# Substitutions in a minibinder against a sterol-binding domain protein

The target is a sterol-binding domain protein from Thermotogae.

Target sequence: MTVREAVCKIKSLRAERLSEISGTYMFFIAGGEPSKFAVEILDGRLEVYEEDKPSDCSISTDLETFEGIVGGAVNPFAAFMSGKLKISGDLTFAMKLNKLLGGE

Starting binder sequence: SEEYERIIELVKRKYSNPLAAEVVEFAFEQAGGSDAKAAADLGLLIRFHEKNPGAFIDLTDEVVEALKFAEEIMKKLANN

Computed backbone of the complex, before any changes:
């Protein structure tokens, strides 16, 4: 799964949830294409920028972990606890993103 | 469950910063309603903060104390 495919999946599966979440999330994905991108969620819309943006949270991980999270095979909280997912910034915004990505 | 709602109310009553209650609620949601799993997950988050004190800028000393308060209550309930 590519980063672009992962973003499309989030948009299609959780469109209603996007209206409940706002924030800018900066991703650094080792081995990803792109390897860094910002996701801005505002008024139910998700926009992706391949440049640095001021963000509420920064997320660093590798491509395998990222793909596993979006695909539902990896629990995001467990990945965070094991150090496979590094998160910093506002915990409030990180929790909202986790609800979006983890789903169930 | 009714237990986590009481814990959330106790945290809100004792601590003015709403983030602690929100984190406790998040832990219960992630645990699928299991009090024991929620307590374990909250403990993991507290330990992560202790190892990485600068990672979450909104985890003030007061919020961390409130999380520890909630963790201790949940441990007591899980043992009963």
């Amino acid at each position: 799964m590519t980063v672009r495919e992962a973003v499309c999946k989030i948009k299609s599966l959780r469109a209603e949830r996007l209206s409940e979440i706002s924030g800018t999330y900066m991703f650094f994905i080792a081995g990803g294409e792109p390897s860094k991108f910002a996701v801005e969620i505002l008024d139910g819309r998700l926009e992706v920028y391949e440049e640095d943006k001021p963000s509420d949270c920064s997320i660093s991980t590798d491509l395998e972990t990222f793909e596993g999270i979006v695909g539902g095979a990896v629990n995001p909280f467990a990945a965070f606890m094991s150090g496979k997912l590094k998160i910093s910034g506002d915990l409030t915004f990180a929790m909202k993103l986790n609800k979006l990505l983890g789903g169930e | 469950s009714e237990e986590y709602e009481r814990i959330i109310e106790l945290v809100k009553r004792k601590y003015s910063n709403p983030l602690a209650a929100e984190v406790v609620e998040f832990a219960f949601e992630q645990a699928g309603g299991s009090d024991a799993k929620a307590a374990a997950d909250l403990g993991l988050l507290i330990r992560f903060h202790e190892k990485n004190p600068g990672a979450f800028i909104d985890l003030t000393d007061e919020v961390v104390e409130a999380l520890k308060f909630a963790e201790e209550i949940m441990k007591k309930l899980a043992n009963n």

Every structure and binding outcome here is a prediction from modeling, not a measurement.

## Round 1

Q: What happens on changing alanine 55 to valine in a binder loop?

A: The design ranks better, and the substitution is kept. Like alanine, Val55 makes a backbone-to-backbone hydrogen bond with target Gly89, but it also rests against target Ser88. Its branched side chain probably adds useful surface beside the paired backbones. Elsewhere, binder Leu19 gains contact with target Thr92, while binder Phe26 leaves target Asn98.

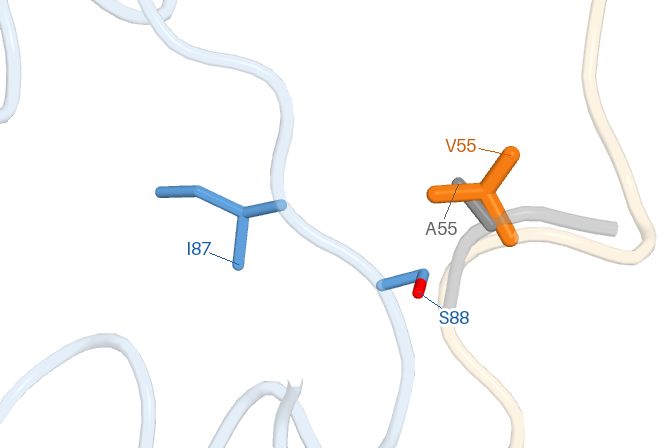
Alanine 55 to valine, with the old side chain gray, the new one orange, and target Ile87 and Ser88 blue. These views use one predicted model apiece and draw its polar contacts as dashes; the text goes by what most predictions agree on, which may be fewer bonds.

## Round 2

Q: How does valine 23 to tryptophan, in the binder's second helix, fare?

A: It ranks far worse than the best design so far, so valine stays. Val23 lies against target Met95, whereas the tryptophan variant cannot be placed reliably on the target. A plausible reading is that the large double ring needs more room than this spot offers.

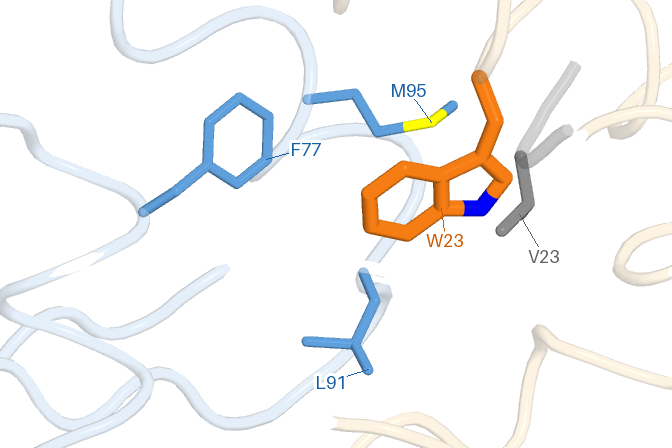
Valine 23 to tryptophan, with target Phe77, Leu91 and Met95.

## Round 3

Q: What comes of pairing leucine 19 to phenylalanine with phenylalanine 48 to isoleucine, in the binder's second and third helices?

A: The pair ranks far worse and is dropped. Beforehand, Leu19 meets target Thr92 and Phe48 meets target Phe80; afterward, the modeled arrangement is uncertain. A ring at 19 may crowd the interface, or isoleucine may be a poor replacement in an aromatic contact. This round cannot separate the two.

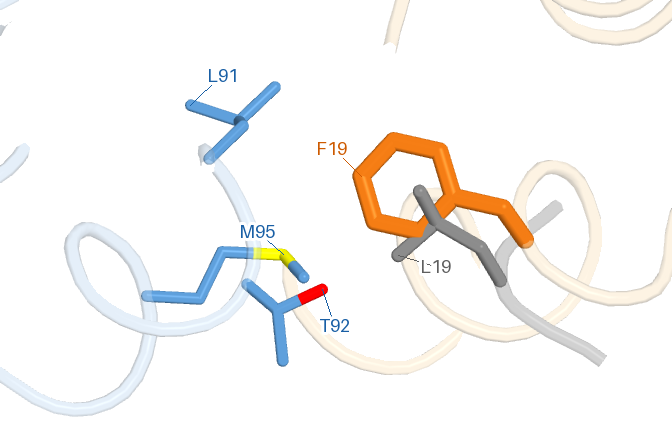
Leucine 19 to phenylalanine, with target Leu91, Thr92 and Met95.

## Round 4

Q: The binder takes leucine 44 to glycine in its third helix, plus isoleucine 57 to lysine and leucine 59 to valine in the loop. How does it rank?

A: It ranks better, and all three substitutions carry forward. Gly44 only grazes target Met81, which leucine leaned on. Lys57 keeps the backbone hydrogen bond and packing with target Gly89 but gives up packing with target Asp90. Val59, like leucine, sits against target Leu91. Binder Phe26 regains target Asn98, and binder Gln30 loses a hydrogen bond to target Asn75.

These contacts do not readily explain the gain. Lysine's positive charge may suit the nearby acidic Asp90, but no salt bridge is modeled, and no single substitution can take the credit.

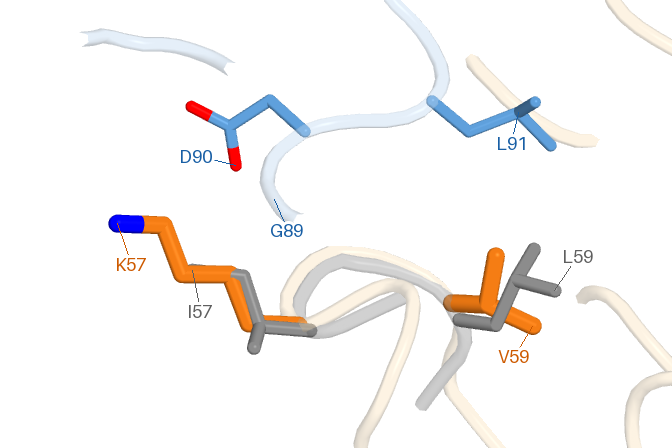
Isoleucine 57 to lysine and leucine 59 to valine, with target Gly89, Asp90 and Leu91.

## Round 5

Q: What is the effect of leucine 45 to tyrosine in the binder's third helix?

A: The variant ranks far worse, and leucine remains. Leu45 lightly brushes target Phe77, Phe80 and Met81, while tyrosine leaves the complex without a dependable model. Light contact need not mean spare room: a rigid ring with a polar hydroxyl may fit this nonpolar patch poorly.

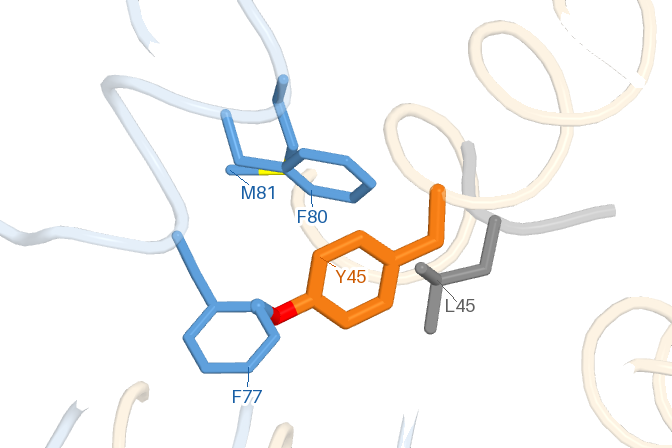
Leucine 45 to tyrosine, with target Phe77, Phe80 and Met81.

## Round 6

Q: Where does phenylalanine 56 to isoleucine, in the binder loop, leave the design?

A: It ranks far worse, so Phe56 is retained. The ring nestles among target Phe80, Ile87 and Leu91, and with isoleucine the binder's placement becomes unreliable. Both side chains are hydrophobic, which suggests that the ring's reach and flat shape matter here.

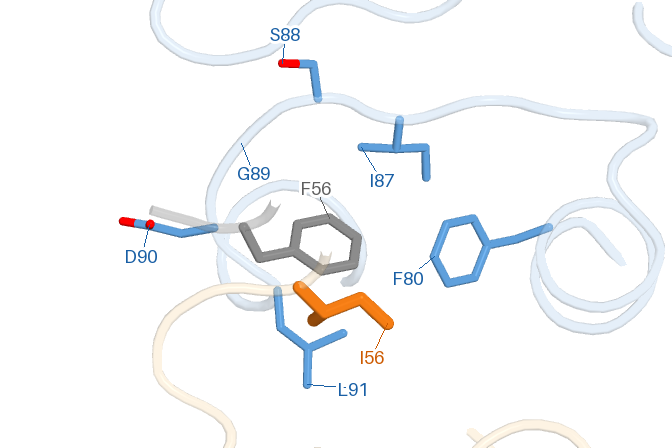
Phenylalanine 56 to isoleucine, with target Phe80 and Ile87 through Leu91.

## Round 7

Q: Suppose phenylalanine 26 to serine and glutamine 30 to leucine, in the binder's second helix, accompany phenylalanine 56 to histidine. What follows?

A: Together they rank far worse, and none is kept. In the best design so far, Phe26 touches target Phe77, Met95 and Asn98, Gln30 touches target Phe77, and Phe56 occupies its hydrophobic site. The variant has no trustworthy bound structure. Serine removes a ring and histidine makes another more polar, so lost nonpolar packing is a reasonable guess, though the blame cannot be divided.

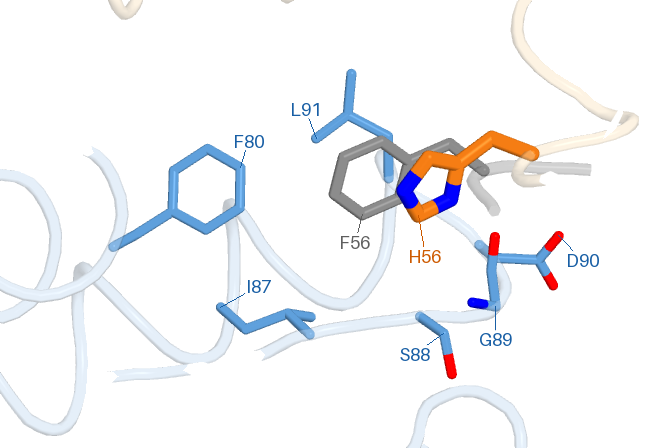
Phenylalanine 56 to histidine, laid onto the earlier design's pose, with target Phe80 and Ile87 through Leu91.

## Round 8

Q: How does the binder respond to aspartate 58 to threonine in its loop?

A: It ranks about the same, and aspartate stays. Asp58 presses against target Asp90 and Leu91 and hydrogen bonds to target Thr92 and the backbones of Leu91 and Thr92, but it puts a negative charge beside Asp90's. Thr58 avoids this, keeping only the Asp90 packing and the Leu91 backbone bond. Charge relief may offset the lost bonds.

Elsewhere, binder Gln30 regains its bond to target Asn75, while binder Leu19 and Phe26 part from target Thr92 and Asn98, respectively.

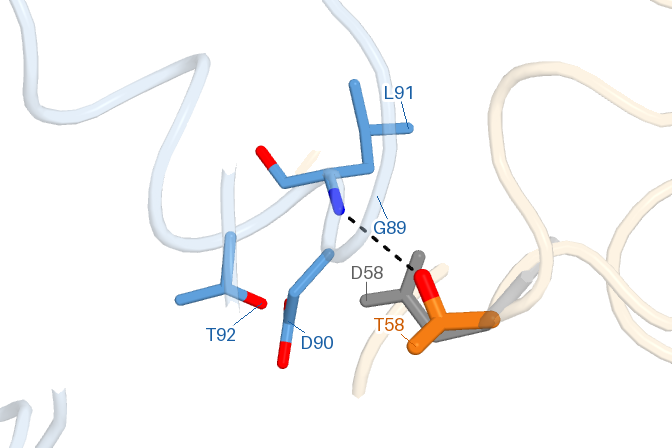
Aspartate 58 to threonine, with target Gly89, Asp90, Leu91 and Thr92.

## Round 9

Q: What about phenylalanine 56 to tryptophan with aspartate 58 to asparagine, both in the binder loop?

A: The ranking is essentially unchanged, and the pair is not adopted. Trp56 still meets target Phe80 and Leu91, and trades packing against target Ile87 for a hydrogen bond to its backbone. Neutral Asn58 hydrogen bonds to target Asp90 and keeps the bonds to Thr92 and the Leu91 backbone, but loses the Thr92 backbone bond and Leu91 packing. Binder Leu19 also leaves target Thr92. The substitutions could each be neutral, or they could cancel.

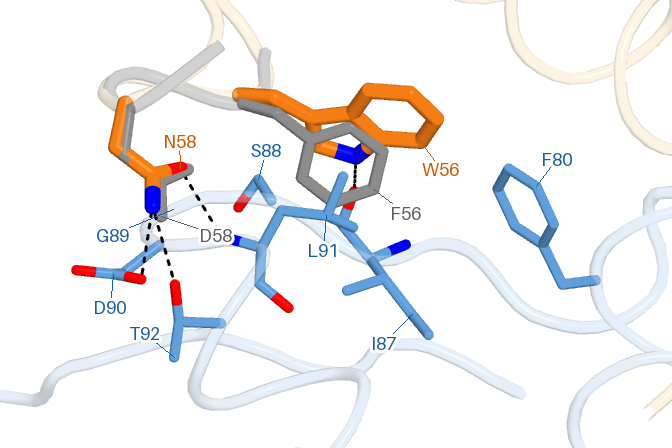
Aspartate 58 to asparagine and phenylalanine 56 to tryptophan, with target Phe80 and Ile87 through Thr92.

## Round 10

Q: In the binder's second helix, how do phenylalanine 26 to isoleucine and glutamine 30 to histidine perform together?

A: They rank far worse and are discarded. Ile26 holds on to target Phe77 and Met95 but not Asn98, and His30 adds target Ala78 to the existing Phe77 contact. Binder Leu45 settles against target Phe77 and Met81, while binder Val23 loses target Leu91. So much contact survives that the size of the drop is hard to explain. Isoleucine may cover the surface less well than a ring, but histidine could also be responsible.

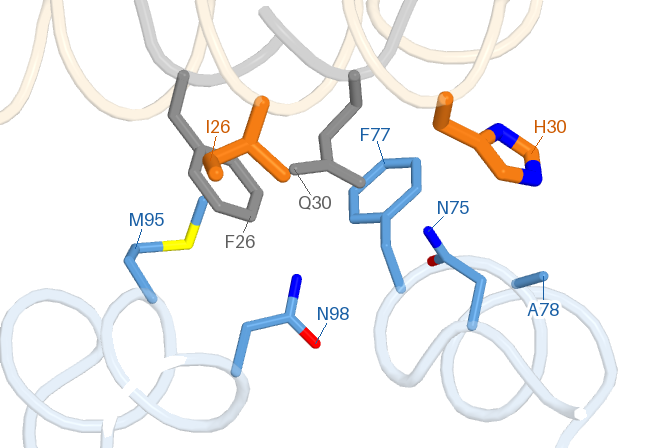
Glutamine 30 to histidine and phenylalanine 26 to isoleucine, with target Asn75, Phe77, Ala78, Met95 and Asn98.

## Round 11

Q: What results when the binder combines valine 23 to phenylalanine with phenylalanine 56 to leucine?

A: This combination ranks far worse, so both original residues stay. Val23 had met target Leu91 and Met95, and Phe56 target Phe80, Ile87 and Leu91; the variant yields no convincing complex. Rounds 2 and 6 suggest that either added bulk at 23 or loss of the ring at 56 could suffice.

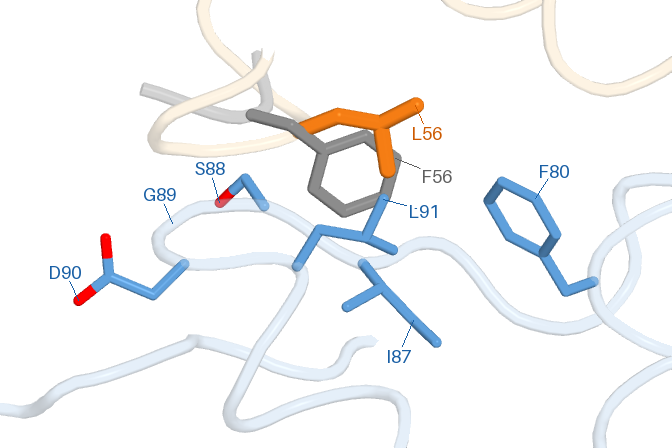
Phenylalanine 56 to leucine, laid onto the earlier design's pose, with target Phe80 and Ile87 through Leu91.

## Round 12

Q: How does glutamate 22 to aspartate, in the binder's second helix, compare with the best design so far?

A: It ranks better and carries forward. Glu22 skims target Thr92 and Met95, and the shorter Asp22, with the same charge, skims only Met95. Binder Gln30 recovers its hydrogen bond to target Asn75, binder Leu45 meets target Phe77, and binder Phe26 loses target Asn98. With so little direct contact at 22, the benefit may come from the interface settling differently.

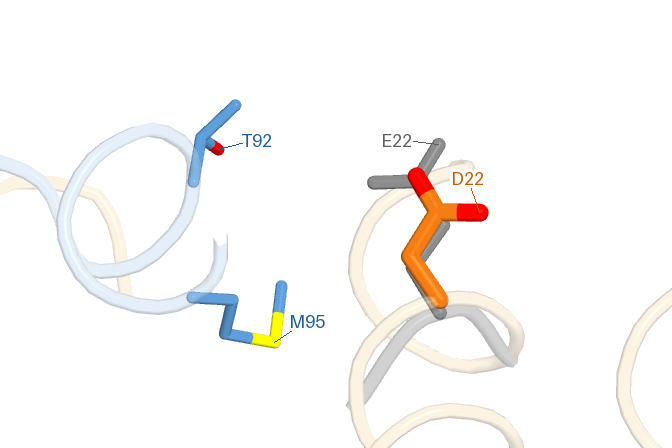
Glutamate 22 to aspartate, with target Thr92 and Met95.

## Round 13

Q: One position along the same binder helix, what does valine 23 to leucine do?

A: The design ranks far worse, and valine is retained. Both side chains contact target Leu91 and Met95, and binder Leu45 shifts from target Phe77 to Phe80, which hardly accounts for the drop. Since the tryptophan and phenylalanine variants also fare badly, the likeliest inference is a tight size limit at 23.

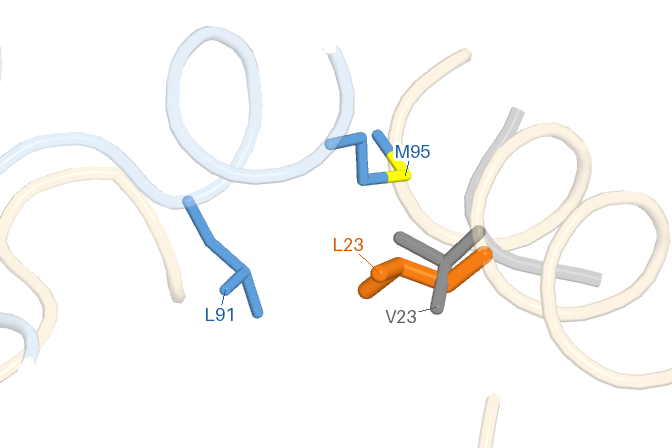
Valine 23 to leucine, with target Leu91 and Met95.

## Round 14

Q: With Asp22 now in the binder, how does aspartate 58 to threonine rank?

A: This time it ranks worse, and it is set aside. As before, threonine removes the like charge near target Asp90 but gives up the hydrogen bonds to target Thr92 and the packing against Leu91. Binder Leu19 loses target Thr92, binder Lys57 loses its packing against target Gly89, and binder Phe56 gains target Ser88. A trade that comes out even in round 8 seems to depend on the surrounding sequence.

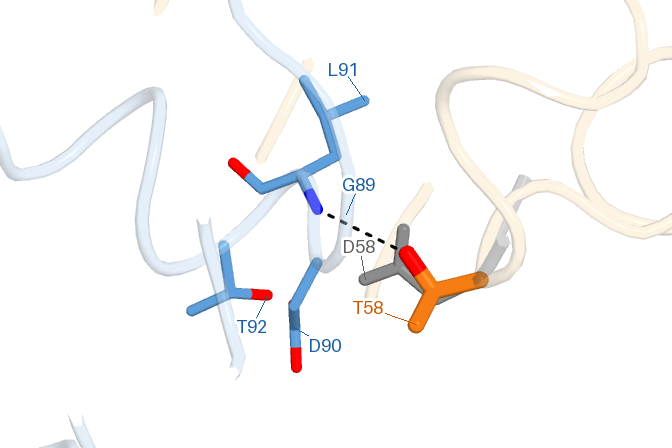
Aspartate 58 to threonine, with target Gly89 through Thr92.

## Round 15

Q: What happens with phenylalanine 26 to isoleucine and glycine 44 to methionine, in the binder's second and third helices?

A: The result ranks far worse, and neither is kept. Phe26 had covered target Phe77 and Met95, with Gly44 scarcely reaching target Met81. The variant's placement is too uncertain to describe. Ile26 also appears in round 10, which casts suspicion on it, although it is never tested alone.

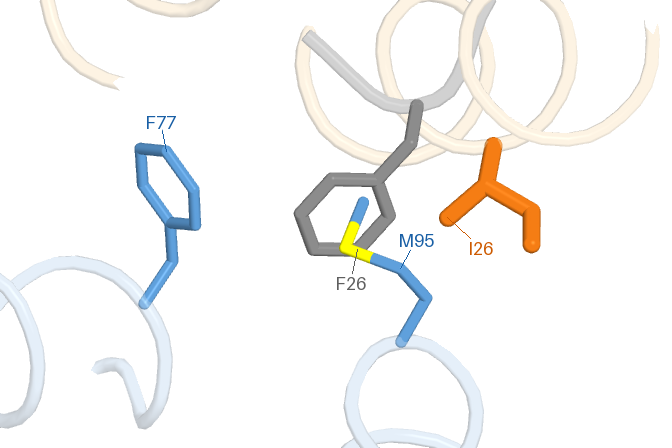
Phenylalanine 26 to isoleucine, with target Phe77 and Met95.

## Round 16

Q: How does aspartate 58 to asparagine fare alongside alanine 70 to valine, in the binder's fourth helix?

A: The pair ranks better, and both are kept. Asn58 replaces the like-charge pairing with a hydrogen bond to target Asp90 and, unlike threonine, still bonds to target Thr92 as well as the Leu91 backbone. The Leu91 packing and Thr92 backbone bond go, as does binder Leu19's contact with Thr92. Neither residue at 70 touches the target consistently.

Asparagine's chemistry is an appealing explanation, but it brings no net gain beside Trp56 in round 9, and Val70 could act through the binder's own fold.

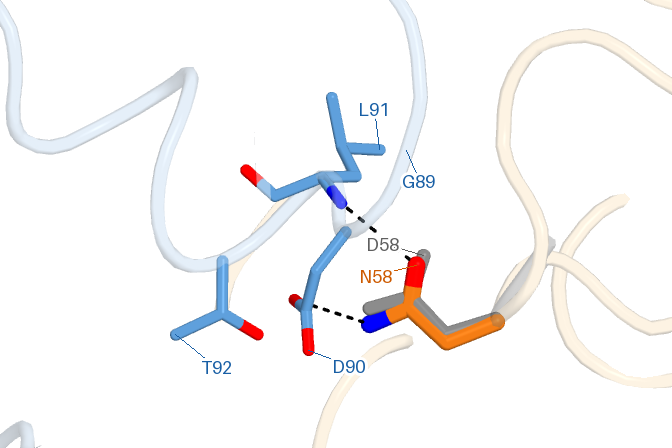
Aspartate 58 to asparagine, with target Gly89, Asp90, Leu91 and Thr92.

## What the predictions favor

The best design overall comes from round 16 and ranks far better than the start, with a confidently predicted interface. It carries Asp22, Gly44, Val55, Lys57, Asn58, Val59 and Val70.

Final binder sequence: SEEYERIIELVKRKYSNPLAADVVEFAFEQAGGSDAKAAADLGGLIRFHEKNPGVFKNVTDEVVEALKFVEEIMKKLANN

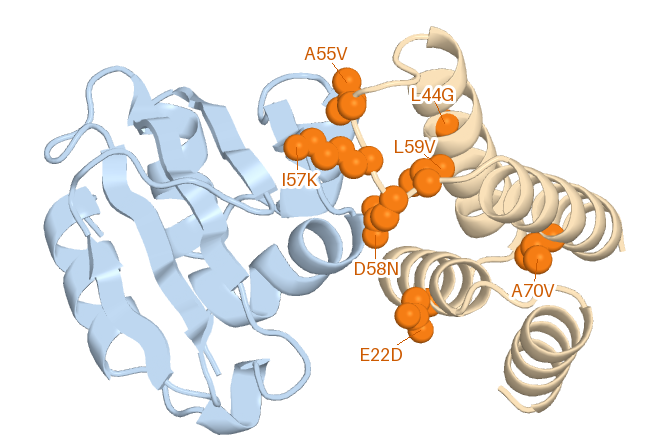
The whole final complex, with the target pale blue, the binder pale orange, and side chains that differ from the start as orange spheres.

The predictions favor a binder loop whose backbone pairs with target Gly89 at positions 55 and 57, with valine preferred over alanine at 55. Position 56 appears to need a large aromatic ring against target Phe80, Ile87 and Leu91. At 58, the best design has a neutral amide that hydrogen bonds to target Asp90 and Thr92, followed by a nonpolar residue at 59 against target Leu91.

On the binder's helices, the favored arrangement puts compact Val23 against target Leu91 and Met95, Phe26 across target Phe77 and Met95, and Phe48 on target Phe80, though both rings are tested only in combinations. Binder Gln30, Asp41 and Leu45 gather around target Phe77, and aspartate is preferred over glutamate at 22. The predictions argue against enlarging Val23, placing tyrosine at 45, or exchanging the interface phenylalanines for smaller or more polar side chains.